Client: The target is a FixH family protein from Bacillus: MRKTTLYLTIVFVLFLSACSLNEDVAKRYKQELPLRVEVMIPERFSEGKPESIDAVLTQNGERVVNPSFVHFEIWKQDGSVRYPMEEAEDIGDGTYRITKDFEQDGLYFVKVHASSAGSTIIPTTQFVVGGLSASDIEYLEKGMKAETPTKETHH

The starting minibinder is: QLSDAERRAMIMAAIKILRALMEMLKAVKNSGDQDKEAIQIIKDLIRVYEDMLRRLLQKQNQNQQYQ

Computed backbone of the complex, before any changes:
Amino acid sequence: MRKTTLYLTIVFVLFLSACSLNEDVAKRYKQELPLRVEVMIPERFSEGKPESIDAVLTQNGERVVNPSFVHFEIWKQDGSVRYPMEEAEDIGDGTYRITKDFEQDGLYFVKVHASSAGSTIIPTTQFVVGGLSASDIEYLEKGMKAETPTKETHH
Amino acid sequence: QLSDAERRAMIMAAIKILRALMEMLKAVKNSGDQDKEAIQIIKDLIRVYEDMLRRLLQKQNQNQQYQ
């Protein structure tokens, strides 16, 4: 009698857990569709004028108009210029903007911290302002060698 | 439409050309006969390859930033 009651209770709990888990998994897959960020860099940077970098957020084929956050972090390769994490301006239709004066030439990086509907993505994009220094060229060369193609050589 | 391997090769070539041009510019500026025409040509070539490298790096970023 006690074993039969315990067995029925265990089976009942397993059924409830299985149904709940399956439904939660399905909902999680729907809610966790990949968040996509397209980082748009100006083609040219004008001296003495503010320039804008845009992040366009899409999720499940739709523009994200209510993200949890969109932050930008920008720095120069040689460490001489840093713009710490800053909240982006919402300019409409899923586009988020930061505006900065880039007074120094060189190689820069922008990291976008974006989160929407439980998904988070942190892409880093490199871009060039004006001319490059010898230090920037060395950095790029080292980076290209570190991304070495397949090591297979037959000759 | 460039393959990833072709894009990487063009980036490396641009980097090597820029290094050589920067060395040439330094040598011409340090010579006793500062050839102004040569200096300007080298500067113009540096700008051309910097612009090419900038565009190649931007396209590479777009191909690798989506996960």

Consultant: All structures and binding effects here are computed, not measured.

Client: What does Q to F at position 58 do?

Consultant: Computed binding goes up. In the binder's second helix, Q58 only grazes the target's I41 and P42, whereas F58 rests against its E43, and the pose shifts. The broad ring probably covers this loop better. This design becomes the template.

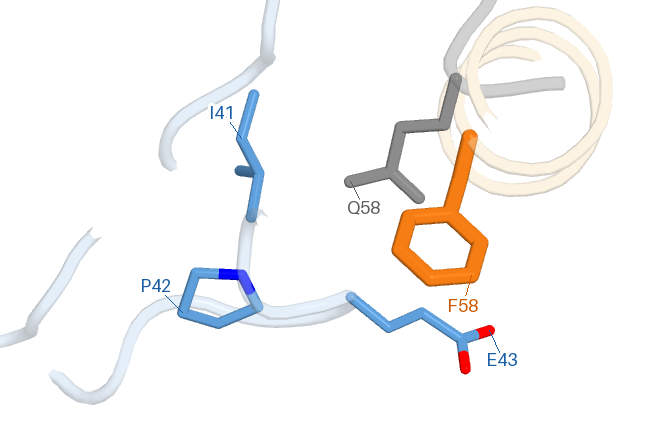
Q to F at position 58 beside target I41, P42 and E43, with the old side chain gray, the new orange and the target blue. Here and below, any dashes link polar atoms that lie close in one sampled model; some don't hold up in repeat predictions, and the text doesn't count them.

Client: And R to K at position 19, in the first helix?

Consultant: Predicted affinity holds steady. Lysine keeps the contact with target I137 and the salt bridge to E141, and adds one to E138. Either positive side chain seems to suit this acidic patch. The template keeps R19.

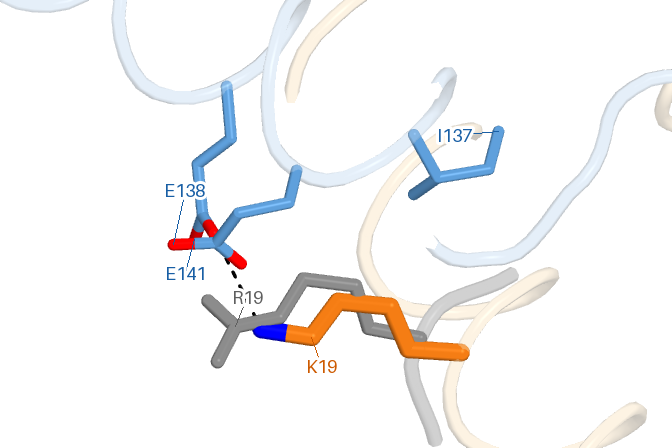
R to K at position 19, with target I137, E138 and E141.

Client: What about Y to N at position 66?

Consultant: The calculation is indifferent. In this template Y66 has no stable contact to lose, and asparagine only brushes target E38. The change is not kept.

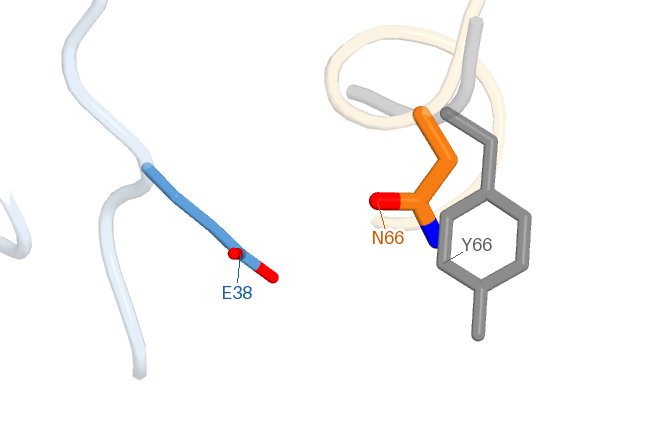
Y to N at position 66, near target E38.

Client: How does I to H at position 15 fare?

Consultant: It brings a large predicted loss. I15, in the first helix, lies against target L140 and E141; with histidine, the binder has no reliable placement. A polar ring likely fits poorly against this largely greasy helix face.

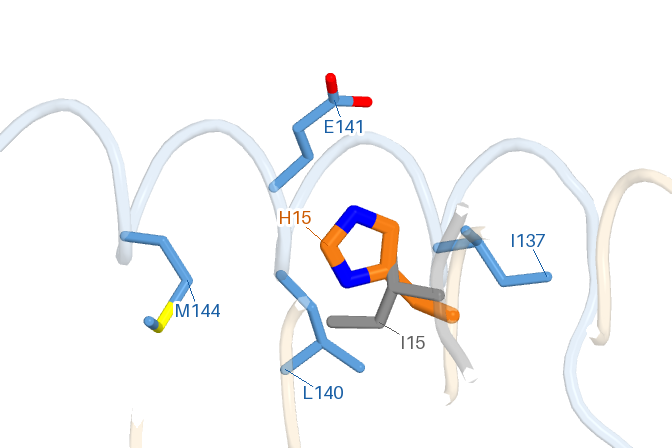
I to H at position 15, with target I137, L140, E141 and M144.

Client: And L to E at position 18?

Consultant: Computed binding goes down sharply. Glutamate still touches target I137, as leucine does, but binder M22 loses target S133 and binder Q65 loses E38. Burying a charge against a hydrophobic residue is the probable cost.

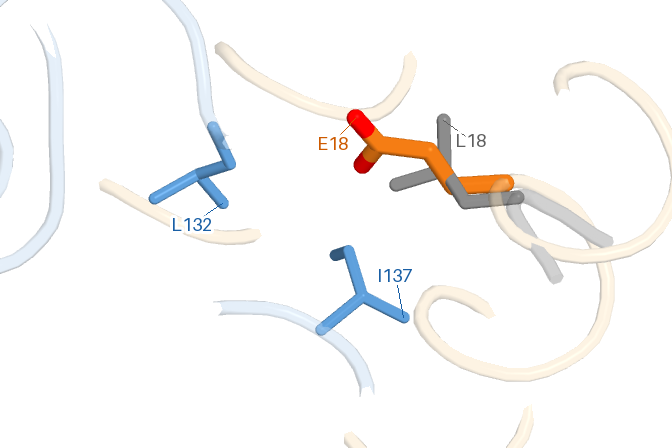
L to E at position 18, with target L132 and I137.

Client: What if we combine I to L at position 15, R to K at position 19 and Y to N at position 66?

Consultant: Predicted affinity is about level. L15 keeps target L140 and E141 and adds I137, K19 retains only the E141 salt bridge, and position 66 stays free. Small effects could be cancelling, and the template stands.

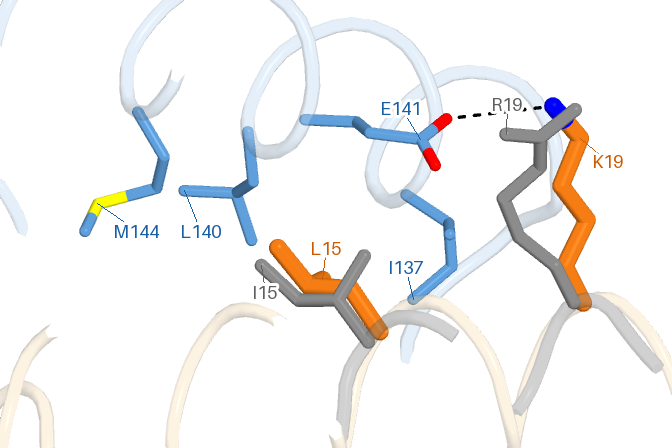
I to L at position 15 and R to K at position 19, with target I137, L140, E141 and M144.

Client: What does F to R at position 58 give?

Consultant: A predicted loss. Arginine still lies on target E43 and adds a hydrogen bond to the I41 backbone, but binder M22 loses target A134 and binder R54 loses R44. The new bond apparently cannot replace the ring's packing.

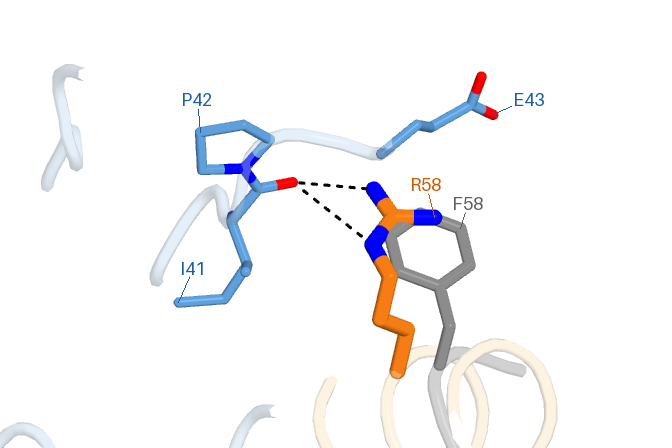
F to R at position 58, with target I41, P42 and E43.

Client: And F to I at position 58?

Consultant: The calculation disfavors it. Isoleucine also touches target E43, and hydrogen bonds appear elsewhere, but binder R19 and M22 lose packing around the target helix. Hydrophobicity alone seems insufficient, so F58 stays.

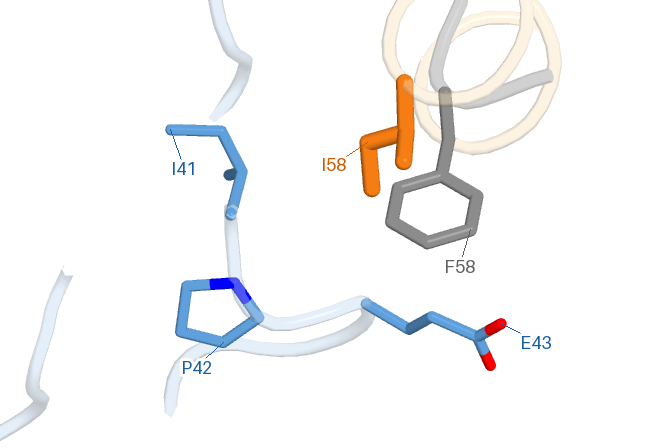
F to I at position 58, with target I41, P42 and E43.

Client: How about I to K at position 15, Q to I at position 65 and Q to R at position 67?

Consultant: Predicted affinity falls steeply, and no dependable complex emerges. In the template, I15 meets target L140 and E141, Q65 hydrogen-bonds to the target's V39 backbone, and Q67 is free. A charge at 15 is a plausible culprit, given the histidine result, but this step cannot separate the changes.

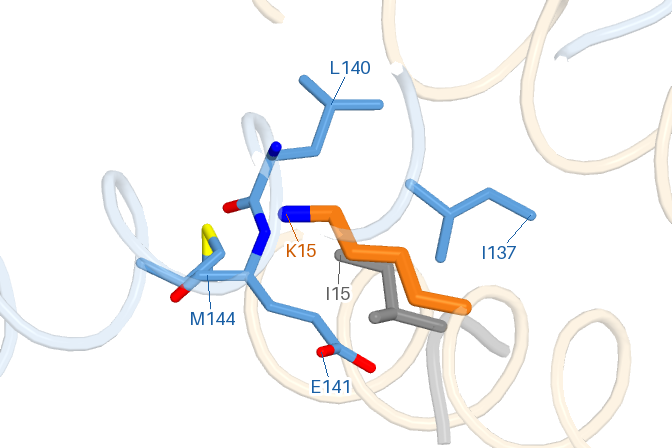
I to K at position 15, with target I137, L140, E141 and M144.

Client: What happens with E to N at position 50, in the second helix?

Consultant: There is a predicted gain. Asparagine preserves glutamate's contact with target G131 and its hydrogen bond to the L132 backbone, and also nestles against L132. Binder I15 picks up target I137. A shorter, neutral side chain probably sits more comfortably against this loop. This is now the template.

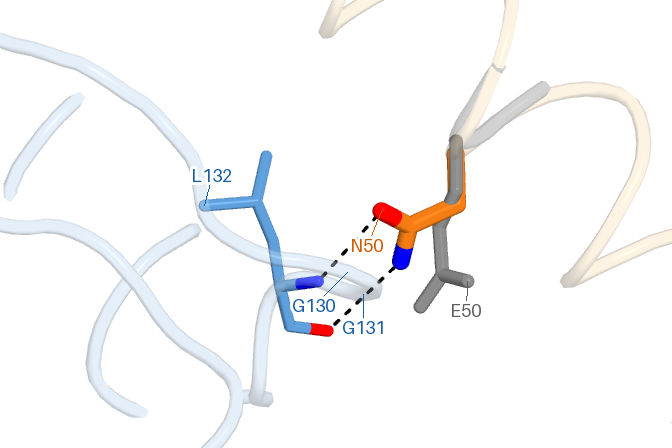
E to N at position 50, with target G130, G131 and L132.

Client: And Q to G at position 34?

Consultant: Computed binding is essentially unchanged. Neither residue in this binder loop holds on to the target, and Q34 stays.

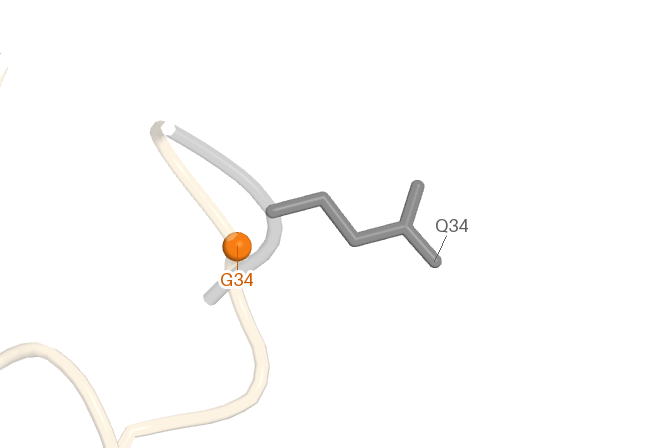
Q to G at position 34, with no target residue close enough to draw.

Client: What about M to L at position 22, N to S at position 50 and F to V at position 58?

Consultant: The set is strongly disfavored by the calculation. L22 keeps target A134 but loses I137, S50 preserves asparagine's contacts, and V58 no longer reaches E43. The pose shifts, and despite new contacts elsewhere, binder Q65 loses its hydrogen bond to target V39. Reduced packing at 22 and 58 may be responsible, though neither change is isolated.

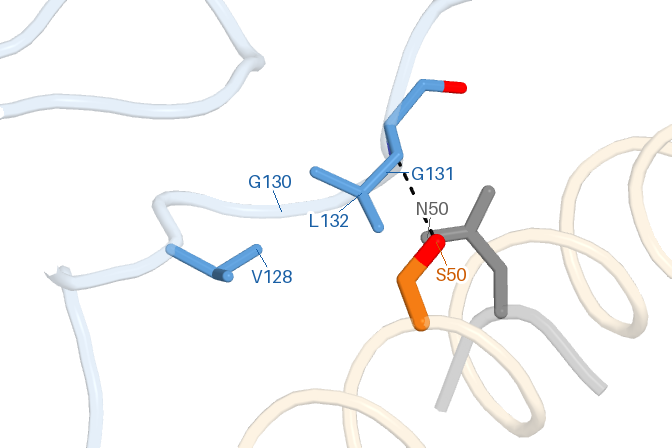
N to S at position 50, with target V128, G130, G131 and L132.

Client: And N to H at position 63?

Consultant: Predicted affinity hardly moves. Neither side chain at this second-helix site engages the target steadily, so the template stays.

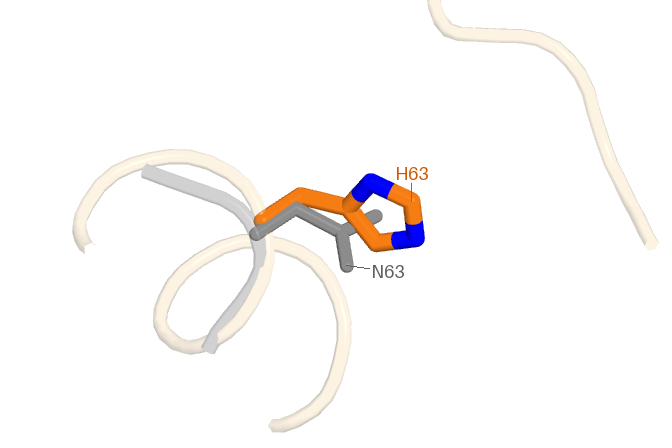
N to H at position 63, with no target residue within drawing range.

Client: What does I to L at position 15 do alone?

Consultant: Computed binding goes down. Leucine touches the same target residues, I137, L140 and E141, but binder R19 loses I137 and N50 loses its packing on L132, while L18 gains L132. Isoleucine's shape may seat the helices better here, although leucine was tolerated in the earlier combination, on another template.

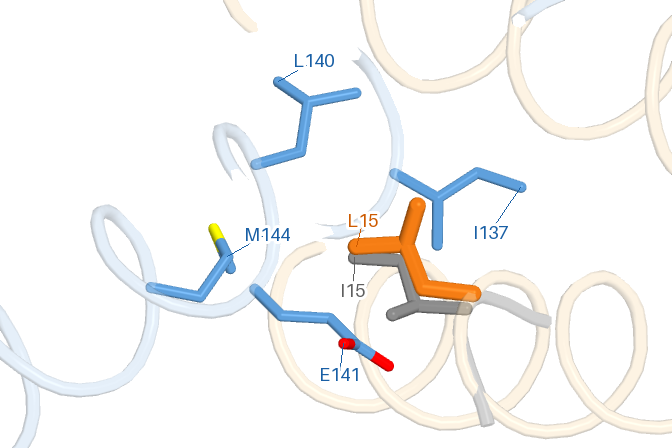
I to L at position 15, with target I137, L140, E141 and M144.

Client: How about L to E at position 57?

Consultant: The predicted loss is large. L57, in the second helix, presses on target L140, and with glutamate the binder finds no convincing pose. As at 18, a charge likely spoils a hydrophobic contact.

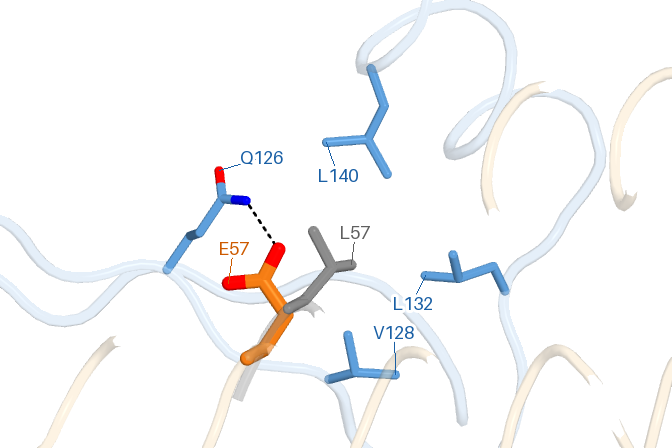
L to E at position 57, with target Q126, V128, L132 and L140.

Client: And M to F at position 22, R to K at position 47 and Y to N at position 66?

Consultant: Predicted affinity rises. F22 keeps methionine's contacts with target A134 and I137 and adds S133. Position 47 has no steady partner either way, and N66 gives up the packing and hydrogen bond that Y66 makes with target E38 in this template. The ring's wider coverage is a likely contributor, but no step tests it alone. All three changes are kept.

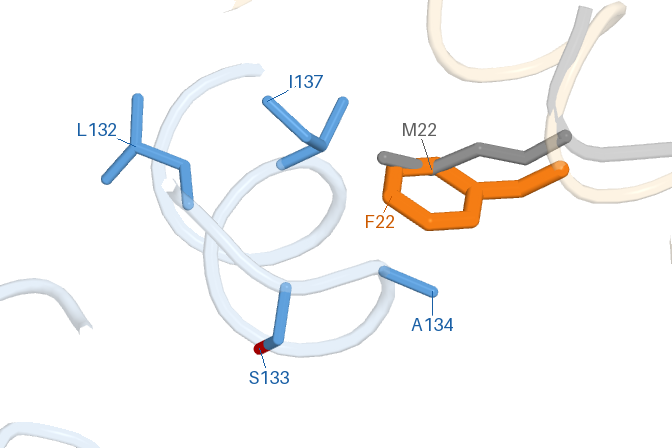
M to F at position 22, with target L132, S133, A134 and I137.

Client: Which design comes out best overall?

Consultant: This one, with F22, K47, N50, F58 and N66. Its predicted binding is far above the starting design's, and its interface is modelled with confidence: QLSDAERRAMIMAAIKILRALFEMLKAVKNSGDQDKEAIQIIKDLIKVYNDMLRRLLFKQNQNQQNQ

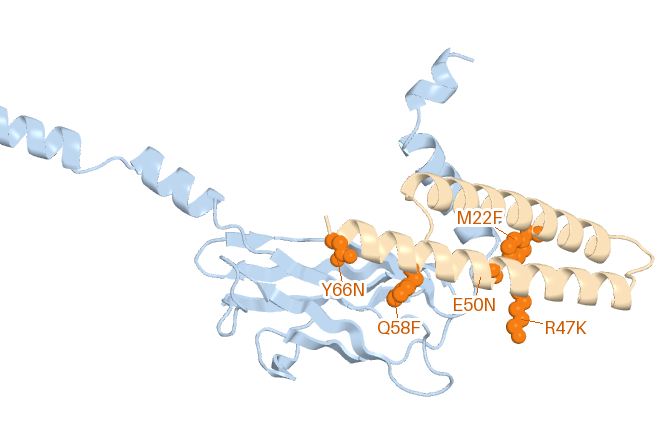
The final complex, with the target pale blue, the binder pale orange and side chains that differ from the start as orange spheres.

Client: So what does this target want from a binder?

Consultant: The predictions favor hydrophobic cover for the target helix carrying I137, L140 and M144. The binder supplies I11, M12, I15, preferably as isoleucine, and L18, with L57 also needing to stay hydrophobic and F22 favored as part of a set. Positive side chains flank this patch: R8 pairs with target E147, and R or K at 19 with E141.

Along the binder's second helix, the predictions favor neutral asparagine at 50 against target G131 and L132, and an aromatic ring at 58 against E43. R54 and Q65 hydrogen-bond to the target backbone, though neither is varied alone. Positions 34, 63 and 66 tolerate the changes tried. Avoid polar or charged residues at 15, negative charge at 18 and 57, and trading the ring at 58 for arginine or a smaller branched side chain.